Reshaping a nanobody against a winged helix-turn-helix regulator

The target, a winged helix-turn-helix transcriptional regulator from PVC group bacteria, possibly a single domain of it: MANEATKNLTDLAEVFKALGHPTRLWIVRNLARQEMCVCDFVAGTGEEFSAVSQHLNVLKKARVVESEKRGKHVFYKLVYQCIPWLIDCMEVRNEVLQLSPQEQLAIAEQQRQKLIEYLKTLPLK

The starting binder, a nanobody: QVQLVESGGGLVQAGDSLTLSCAASGRTDDIPARGWFRQHPGKEREFVASITIERGITYYADSVKGRFTISRDDVKNMVYLQMNSLKPEDTAVYYCAALVDRSGSSDGDFDYYWGQGTQVTVSS

Predicted starting complex, target first:
Amino acid sequence: MANEATKNLTDLAEVFKALGHPTRLWIVRNLARQEMCVCDFVAGTGEEFSAVSQHLNVLKKARVVESEKRGKHVFYKLVYQCIPWLIDCMEVRNEVLQLSPQEQLAIAEQQRQKLIEYLKTLPLK
Amino acid sequence: QVQLVESGGGLVQAGDSLTLSCAASGRTDDIPARGWFRQHPGKEREFVASITIERGITYYADSVKGRFTISRDDVKNMVYLQMNSLKPEDTAVYYCAALVDRSGSSDGDFDYYWGQGTQVTVSS
């Protein structure tokens, strides 16, 4: 029987599965800066429209992105801006791993403090 | 229908530069992006560079970043690929591409249209 404690992590696990592809990471990173239409994703990746559309559907099903039709274009935006923060944190790991354990701990504390400051900006109820 | 004609290919030596040109004619409205792909012998066509027409944003494959530059001339309906520091691994048929908005689907519908291709050969 599945553990009841892990059952509530299914939605979060689907988010990480949706992020587990280079093209989808590219899409999310670019959406961190601005909303984009499907044409921008196709142009930027050079992939076929059908492949890009499939990637966008995977992200949309996991509620990582949402879409809005504006005229003849469909625009996408991130549901949560914390996901680009996670990507940024992970991108520096090769540089961090070259540091001493004490330096790695100092960076981890710095990253933790930045996350706390970001969470203070969210409209929590 | 859009028609695309490439020019500027040829035989050059490693380290040389070359500029490819792509003229677009016919129906040129509803083309949100234009770009370049290449096909090495026995391999599938691969992305090289693109430019979005409305905002002028450029994208490059990692293998050409820093060496190739895409640009455009909207008055002449031209797109260019400046290729610097050419390497033998750049040898390929280069295709001009237009991303055409075919509208009429619920999520948008975009297809690539292709030129005939131009051969670029870089000897060592």

The target site includes helical residues (W26, V38 to D40, V42 to T45, F49), loop residues (Q34 to C37, G46, E47, K72) and strand residues (K69, H73 to F75). Initially, binder Y59 rests on target W26 and G44, while binder L99, F110 and Y112 cover the patch formed by V38, C39, V42 and F49. Binder framework residues F37 and F47 meet target G46, and binder D30 and R55 form salt bridges with K72 and D40, respectively.

All structures and binding changes here are computer predictions, not experimental observations. Numbering runs sequentially along each chain, without an antibody scheme. Substitutions are always in the binder, and the residues they contact are the target's. The starting nanobody is the initial running best.

What does S106L+D107Y, in CDR3, do to the starting design?

Result: Predicted binding is reduced. S106 only grazes K69 and V74, and D107 grazes V38, F49 and V74. The variant has no reliable pose, so its contacts are unknown. Two larger, more hydrophobic side chains may disturb a loop that suits small polar ones.

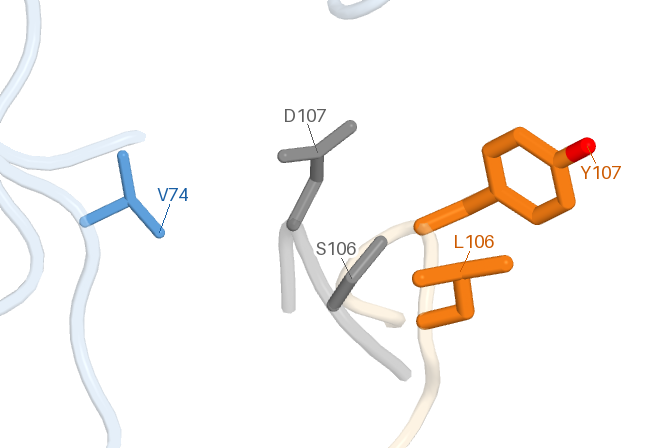
S106L+D107Y near target V74, overlaid on the earlier pose, with old side chains gray, new ones orange and target residues blue. These views use one predicted model apiece and draw its polar contacts as dashes; the description keeps to bonds found in a majority of the models.

How does G108D+Y112N, also in CDR3, compare?

Result: It is expected to be a much weaker binder, with no dependable pose. G108 has little contact beyond brushing F49, but Y112 lies against V42 and hydrogen-bonds to its backbone. Short, polar asparagine probably cannot replace that ring, although the added aspartate could also contribute.

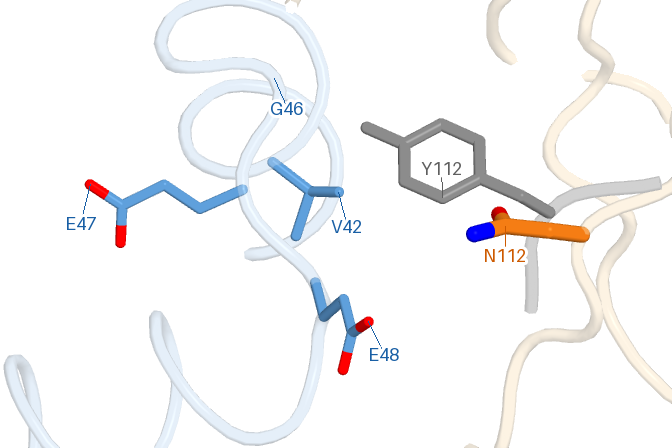
Y112N, overlaid on the earlier pose, with target V42, G46, E47 and E48.

What if Y112N is paired with a CDR2 substitution, as Y59W+Y112N?

Result: This design comes out far behind in the prediction. The Y59 contact with W26 and G44 and the Y112 contact with V42 are both altered, and the placement becomes uncertain. Tryptophan cannot be judged separately, since Y112N also belongs to the previous setback.

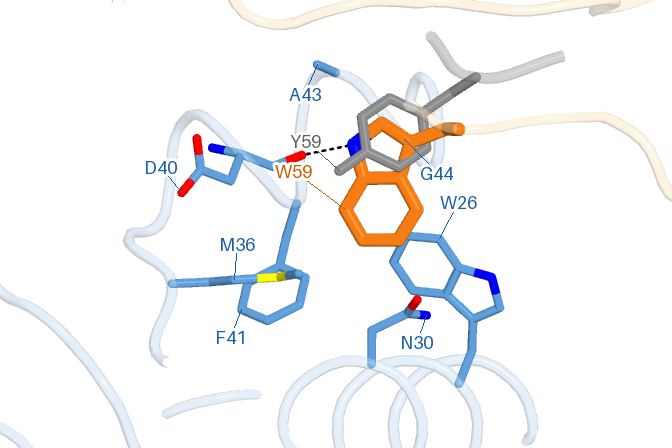
Y59W with target W26, N30, M36, D40, A43 and G44.

What follows from Y59A+Y112D?

Result: The pair is predicted to impair binding severely, and no clear pose emerges. Alanine removes the ring beside W26, while aspartate puts a charge where a ring covers hydrophobic V42. Either could be costly.

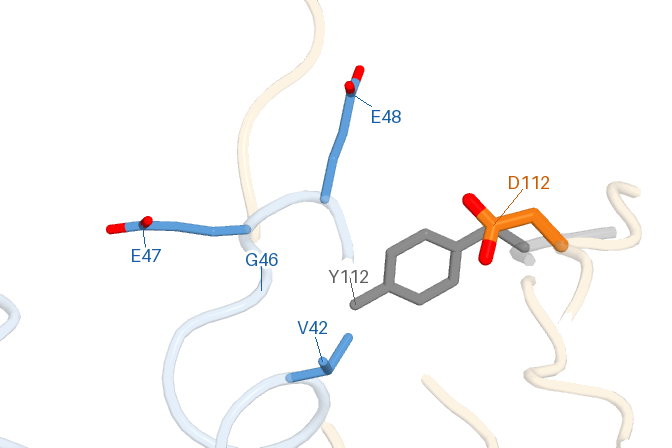
Y112D, overlaid on the earlier pose, beside target V42, G46, E47 and E48.

How does S50P+Y112F, spanning CDR2 and CDR3, fare?

Result: Predicted binding is greatly reduced, and the model cannot settle on a pose. S50 and Y112 hydrogen-bond to the backbones of A43 and V42, respectively, and neither replacement has a hydroxyl. Those bonds may matter, but proline could also distort the binder's strand.

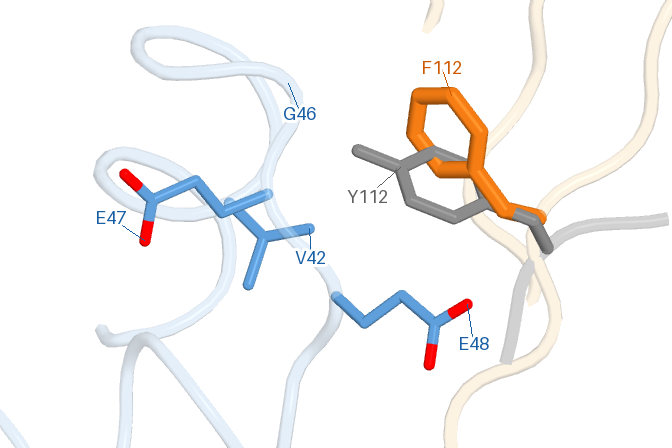
Y112F with target V42, G46, E47 and E48.

What is the effect of D107E+G108F in CDR3?

Result: Predicted binding is essentially unchanged. F108 reaches K72, H73 and V74, well beyond glycine's light touch on F49, while E107 makes no lasting contact. Position 108 apparently has room for a large side chain, but the pair brings no net gain and is not kept.

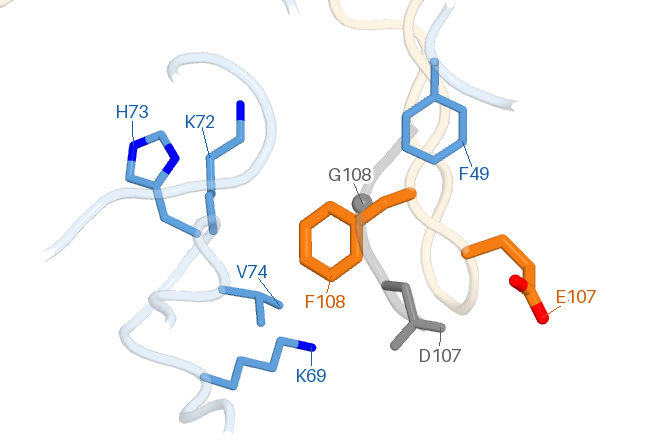
D107E+G108F with target F49, K69, K72, H73 and V74.

Where does Y59N+G108L leave the design?

Result: It falls far behind in the prediction, without a trustworthy pose. Since position 108 can hold phenylalanine, leucine's bulk is an unlikely explanation. Losing the Y59 ring against W26 and G44 seems more plausible.

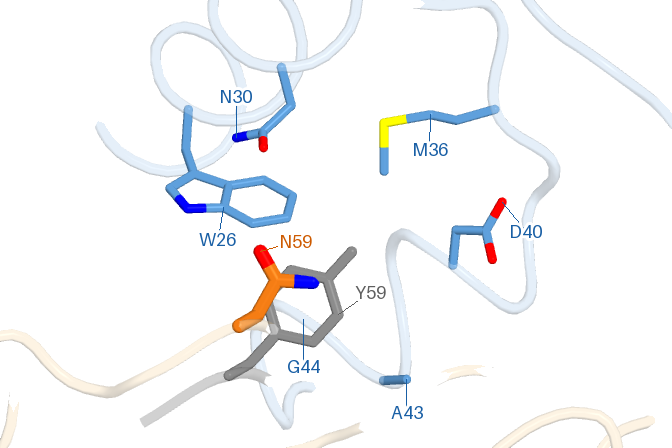
Y59N with target W26, N30, M36, D40, A43 and G44.

What happens with G108E+Y112W?

Result: Predicted binding is improved, and this becomes the running best. Where glycine only brushes F49, E108 lies against V38, F49, H73 and V74, hydrogen-bonding to H73 and the V74 backbone. Glutamate's methylenes can meet hydrophobic surface while its carboxylate accepts hydrogen bonds.

W112 keeps the V42 contact and spreads onto A43 and G46, trading the backbone hydrogen bond at V42 for one at E47. Its indole offers both a broad face and a hydrogen-bond donor. Both substitutions add contacts, so neither can claim the gain alone.

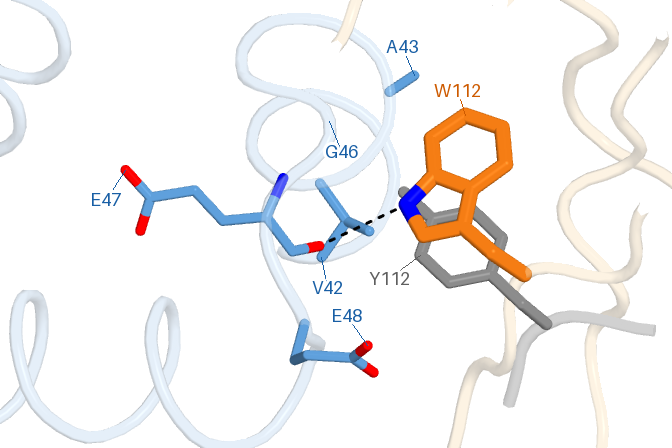
Y112W with target V42, A43, G46, E47 and E48.

On this running best, what does Y59H+E108Y do?

Result: A much weaker binder is expected, and its pose is unresolved. Histidine offers a smaller, more polar ring to W26, A43 and G44, and tyrosine removes the carboxylate bonded to H73 and V74. The loss could come from either site.

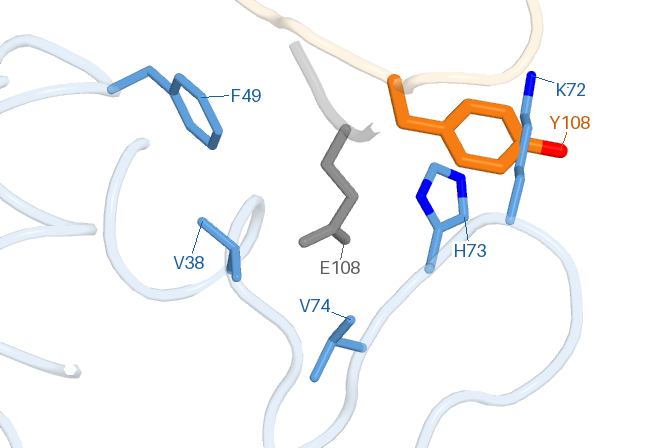
E108Y, overlaid on the earlier pose, with target V38, F49, K72, H73 and V74.

How does R55F+F110S, in CDR2 and CDR3, perform?

Result: Predicted binding is sharply reduced. F55 loses arginine's salt bridge to D40 and finds no stable partner. F110 covers C39, F49 and H73, whereas serine barely reaches F49. Nearby, binder E108 loses its F49 contact and H73 hydrogen bond. New contacts from binder residues 105 to 107 suggest that CDR3 shifts, but they do not compensate.

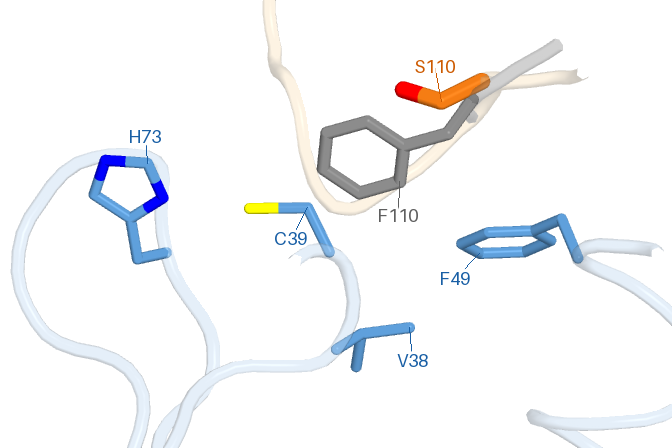
F110S with target V38, C39, F49 and H73.

What comes of Y59L+G104F, in the same two loops?

Result: The pair is predicted to impair binding greatly, leaving no credible pose. Leucine lacks the flat ring that Y59 presents to W26, A43 and G44. G104 hardly contacts K72, but replacing a glycine can restrict a loop's shape, so either substitution may be responsible.

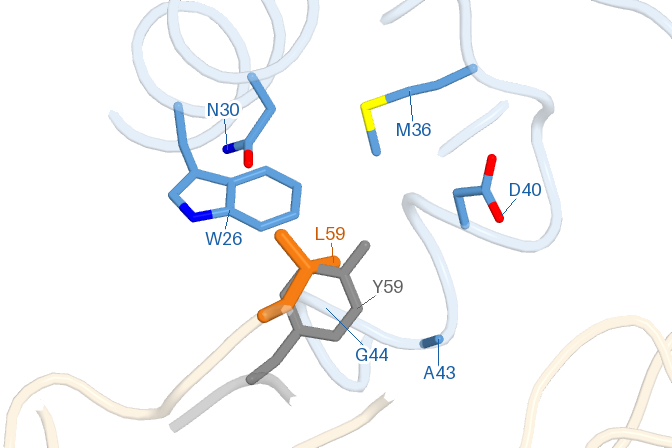
Y59L with target W26, N30, M36, D40, A43 and G44.

What about P32A+I57F, in CDR1 and CDR2?

Result: This design comes out ahead in the prediction and becomes the running best, retaining G108E+Y112W. I57 only skims Q34, while F57 rests against Q34 and D40. A32 has less contact with C39 than proline does. The added ring surface may help, as may freeing CDR1 from proline's constraint; the pair does not separate these effects.

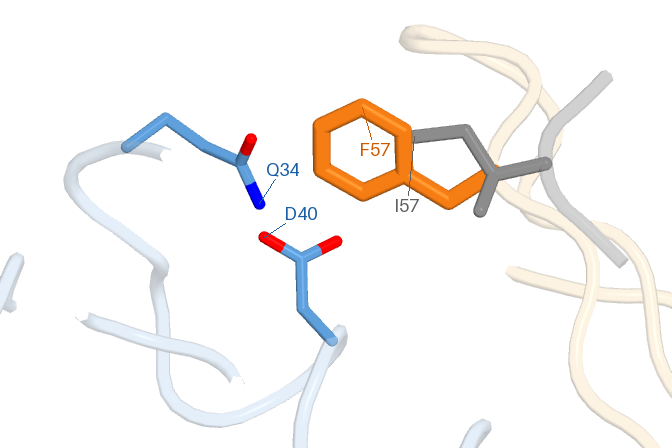
I57F with target Q34 and D40.

How does S50R+F57L, both in CDR2, compare with that design?

Result: It is expected to bind far more weakly, and no firm pose is found. Leucine replaces the ring on Q34 and D40. Arginine replaces a small serine bonded to the A43 backbone, and crowding at such close range is a plausible cause.

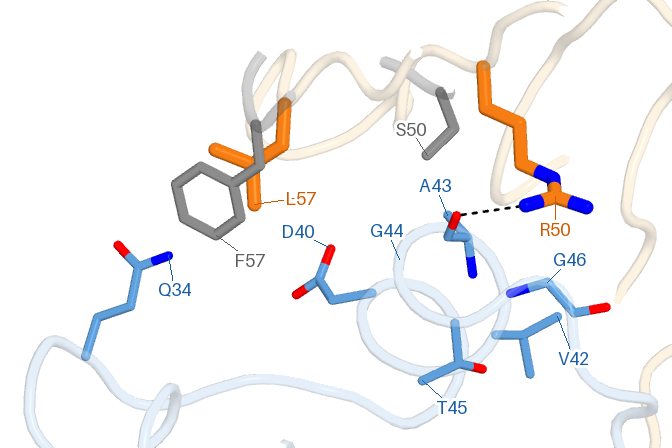
S50R+F57L with target Q34, D40 and V42 to G46.

What does A32V+F57G change?

Result: The prediction stays about level, and the running best stands. V32, like alanine, just grazes C39, while G57 gives up the contacts with Q34 and D40. The F57 ring therefore seems dispensable, which cautions against crediting it with the earlier gain and points toward S50R in the preceding loss.

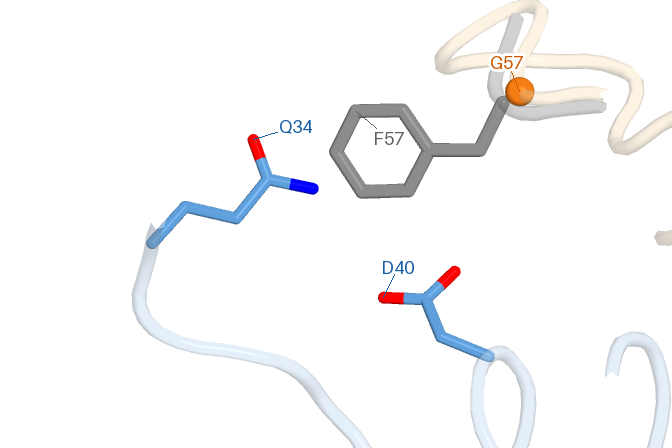
F57G with target Q34 and D40.

What is the outcome of R55Y+E108D?

Result: Predicted binding is reduced. Y55 loses the D40 salt bridge and a hydrogen bond to the E35 backbone, and binder F57 also loses contact with D40. The shorter D108 hydrogen-bonds to H73 and the V74 backbone but no longer lies against V38 or V74. Lost charge pairing and shorter reach could both contribute.

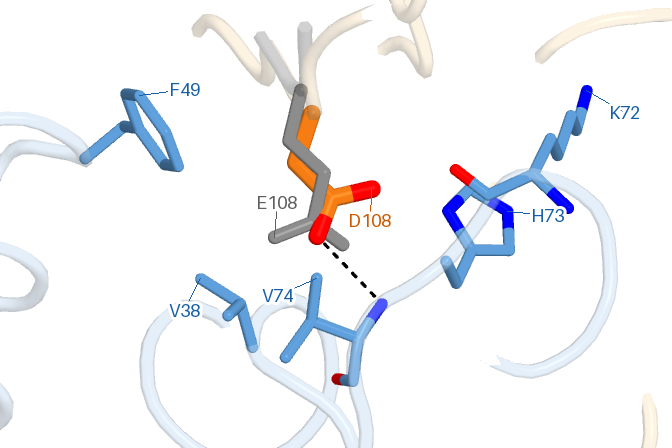
E108D with target V38, F49, K72, H73 and V74.

How does F57P+L99I, in CDR2 and CDR3, turn out?

Result: It lands far behind in the prediction. I99 keeps leucine's contacts with V42 and A43, while P57 only brushes Q34 and D40. Elsewhere, binder F47 loses T45, and the hydrogen bonds from binder D101 to H73 and S105 to K69 disappear. Because glycine is tolerated at 57, backbone strain from proline or isoleucine's different branching seems likelier than the missing ring.

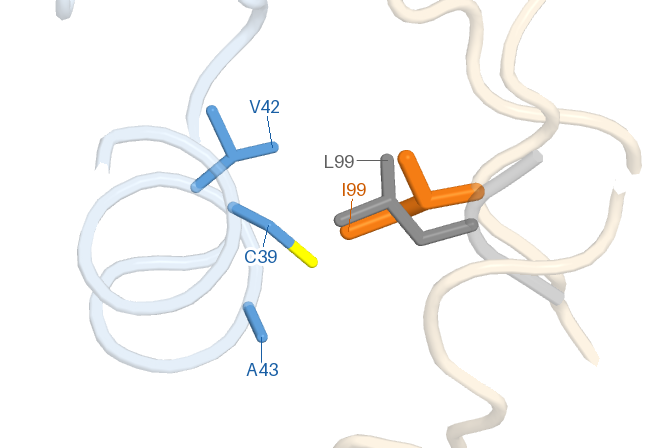
L99I with target C39, V42 and A43.

What does F57A+F110M do?

Result: Predicted binding is roughly unchanged, so the pair is not adopted. A57 retains only a faint contact with D40. M110 keeps C39 and F49, exchanging H73 for V38 and V42, which suggests that a flexible hydrophobic chain can serve here. Binder E54 gains a salt bridge to K72 and a hydrogen bond to H73, perhaps offsetting the lost D101 and S105 hydrogen bonds.

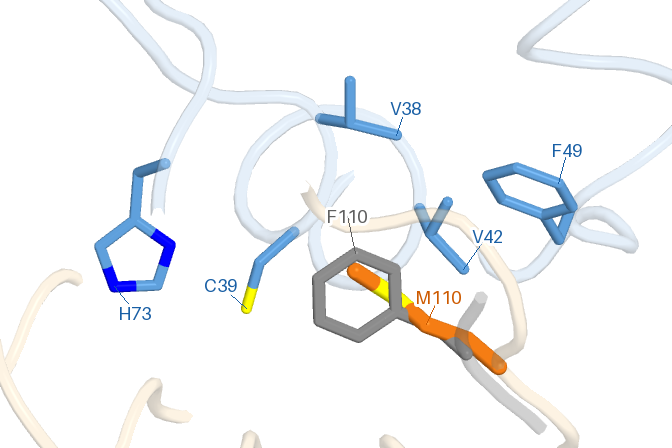
F110M with target V38, C39, V42, F49 and H73.

The best design overall carries P32A+I57F+G108E+Y112W. It has a confidently modelled interface and is predicted to bind much more strongly than the starting nanobody.

Its sequence: QVQLVESGGGLVQAGDSLTLSCAASGRTDDIAARGWFRQHPGKEREFVASITIERGFTYYADSVKGRFTISRDDVKNMVYLQMNSLKPEDTAVYYCAALVDRSGSSDEDFDWYWGQGTQVTVSS

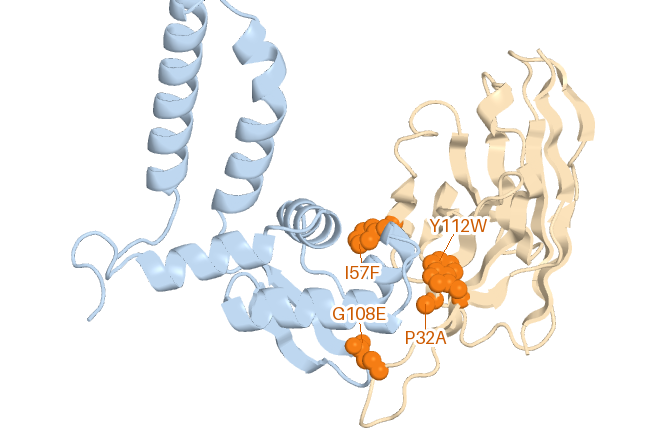
The final complex, with the target pale blue, the binder pale orange and the side chains that differ from the start as orange spheres.

For this target, the predictions favor a CDR3 that combines hydrophobic cover with hydrogen bonds to exposed backbone. That means tryptophan at binder 112 over target V42, A43 and G46, glutamate at 108 reaching H73 and V74, phenylalanine or methionine at 110 against C39 and F49, and leucine at 99 beside V42. In CDR2, they favor a small serine at 50 against A43, arginine at 55 opposite D40, and tyrosine at 59 on W26 and G44. Framework F37 and F47 meet the target around G46 but are never varied.

Positions 32 and 57 appear more permissive. The substitutions to avoid are short polar residues at 110 or 112, proline at 50 or 57, bulk at 50, and removal of R55 or Y59. Because every substitution is tested in a pair, these preferences remain inferences from the predictions.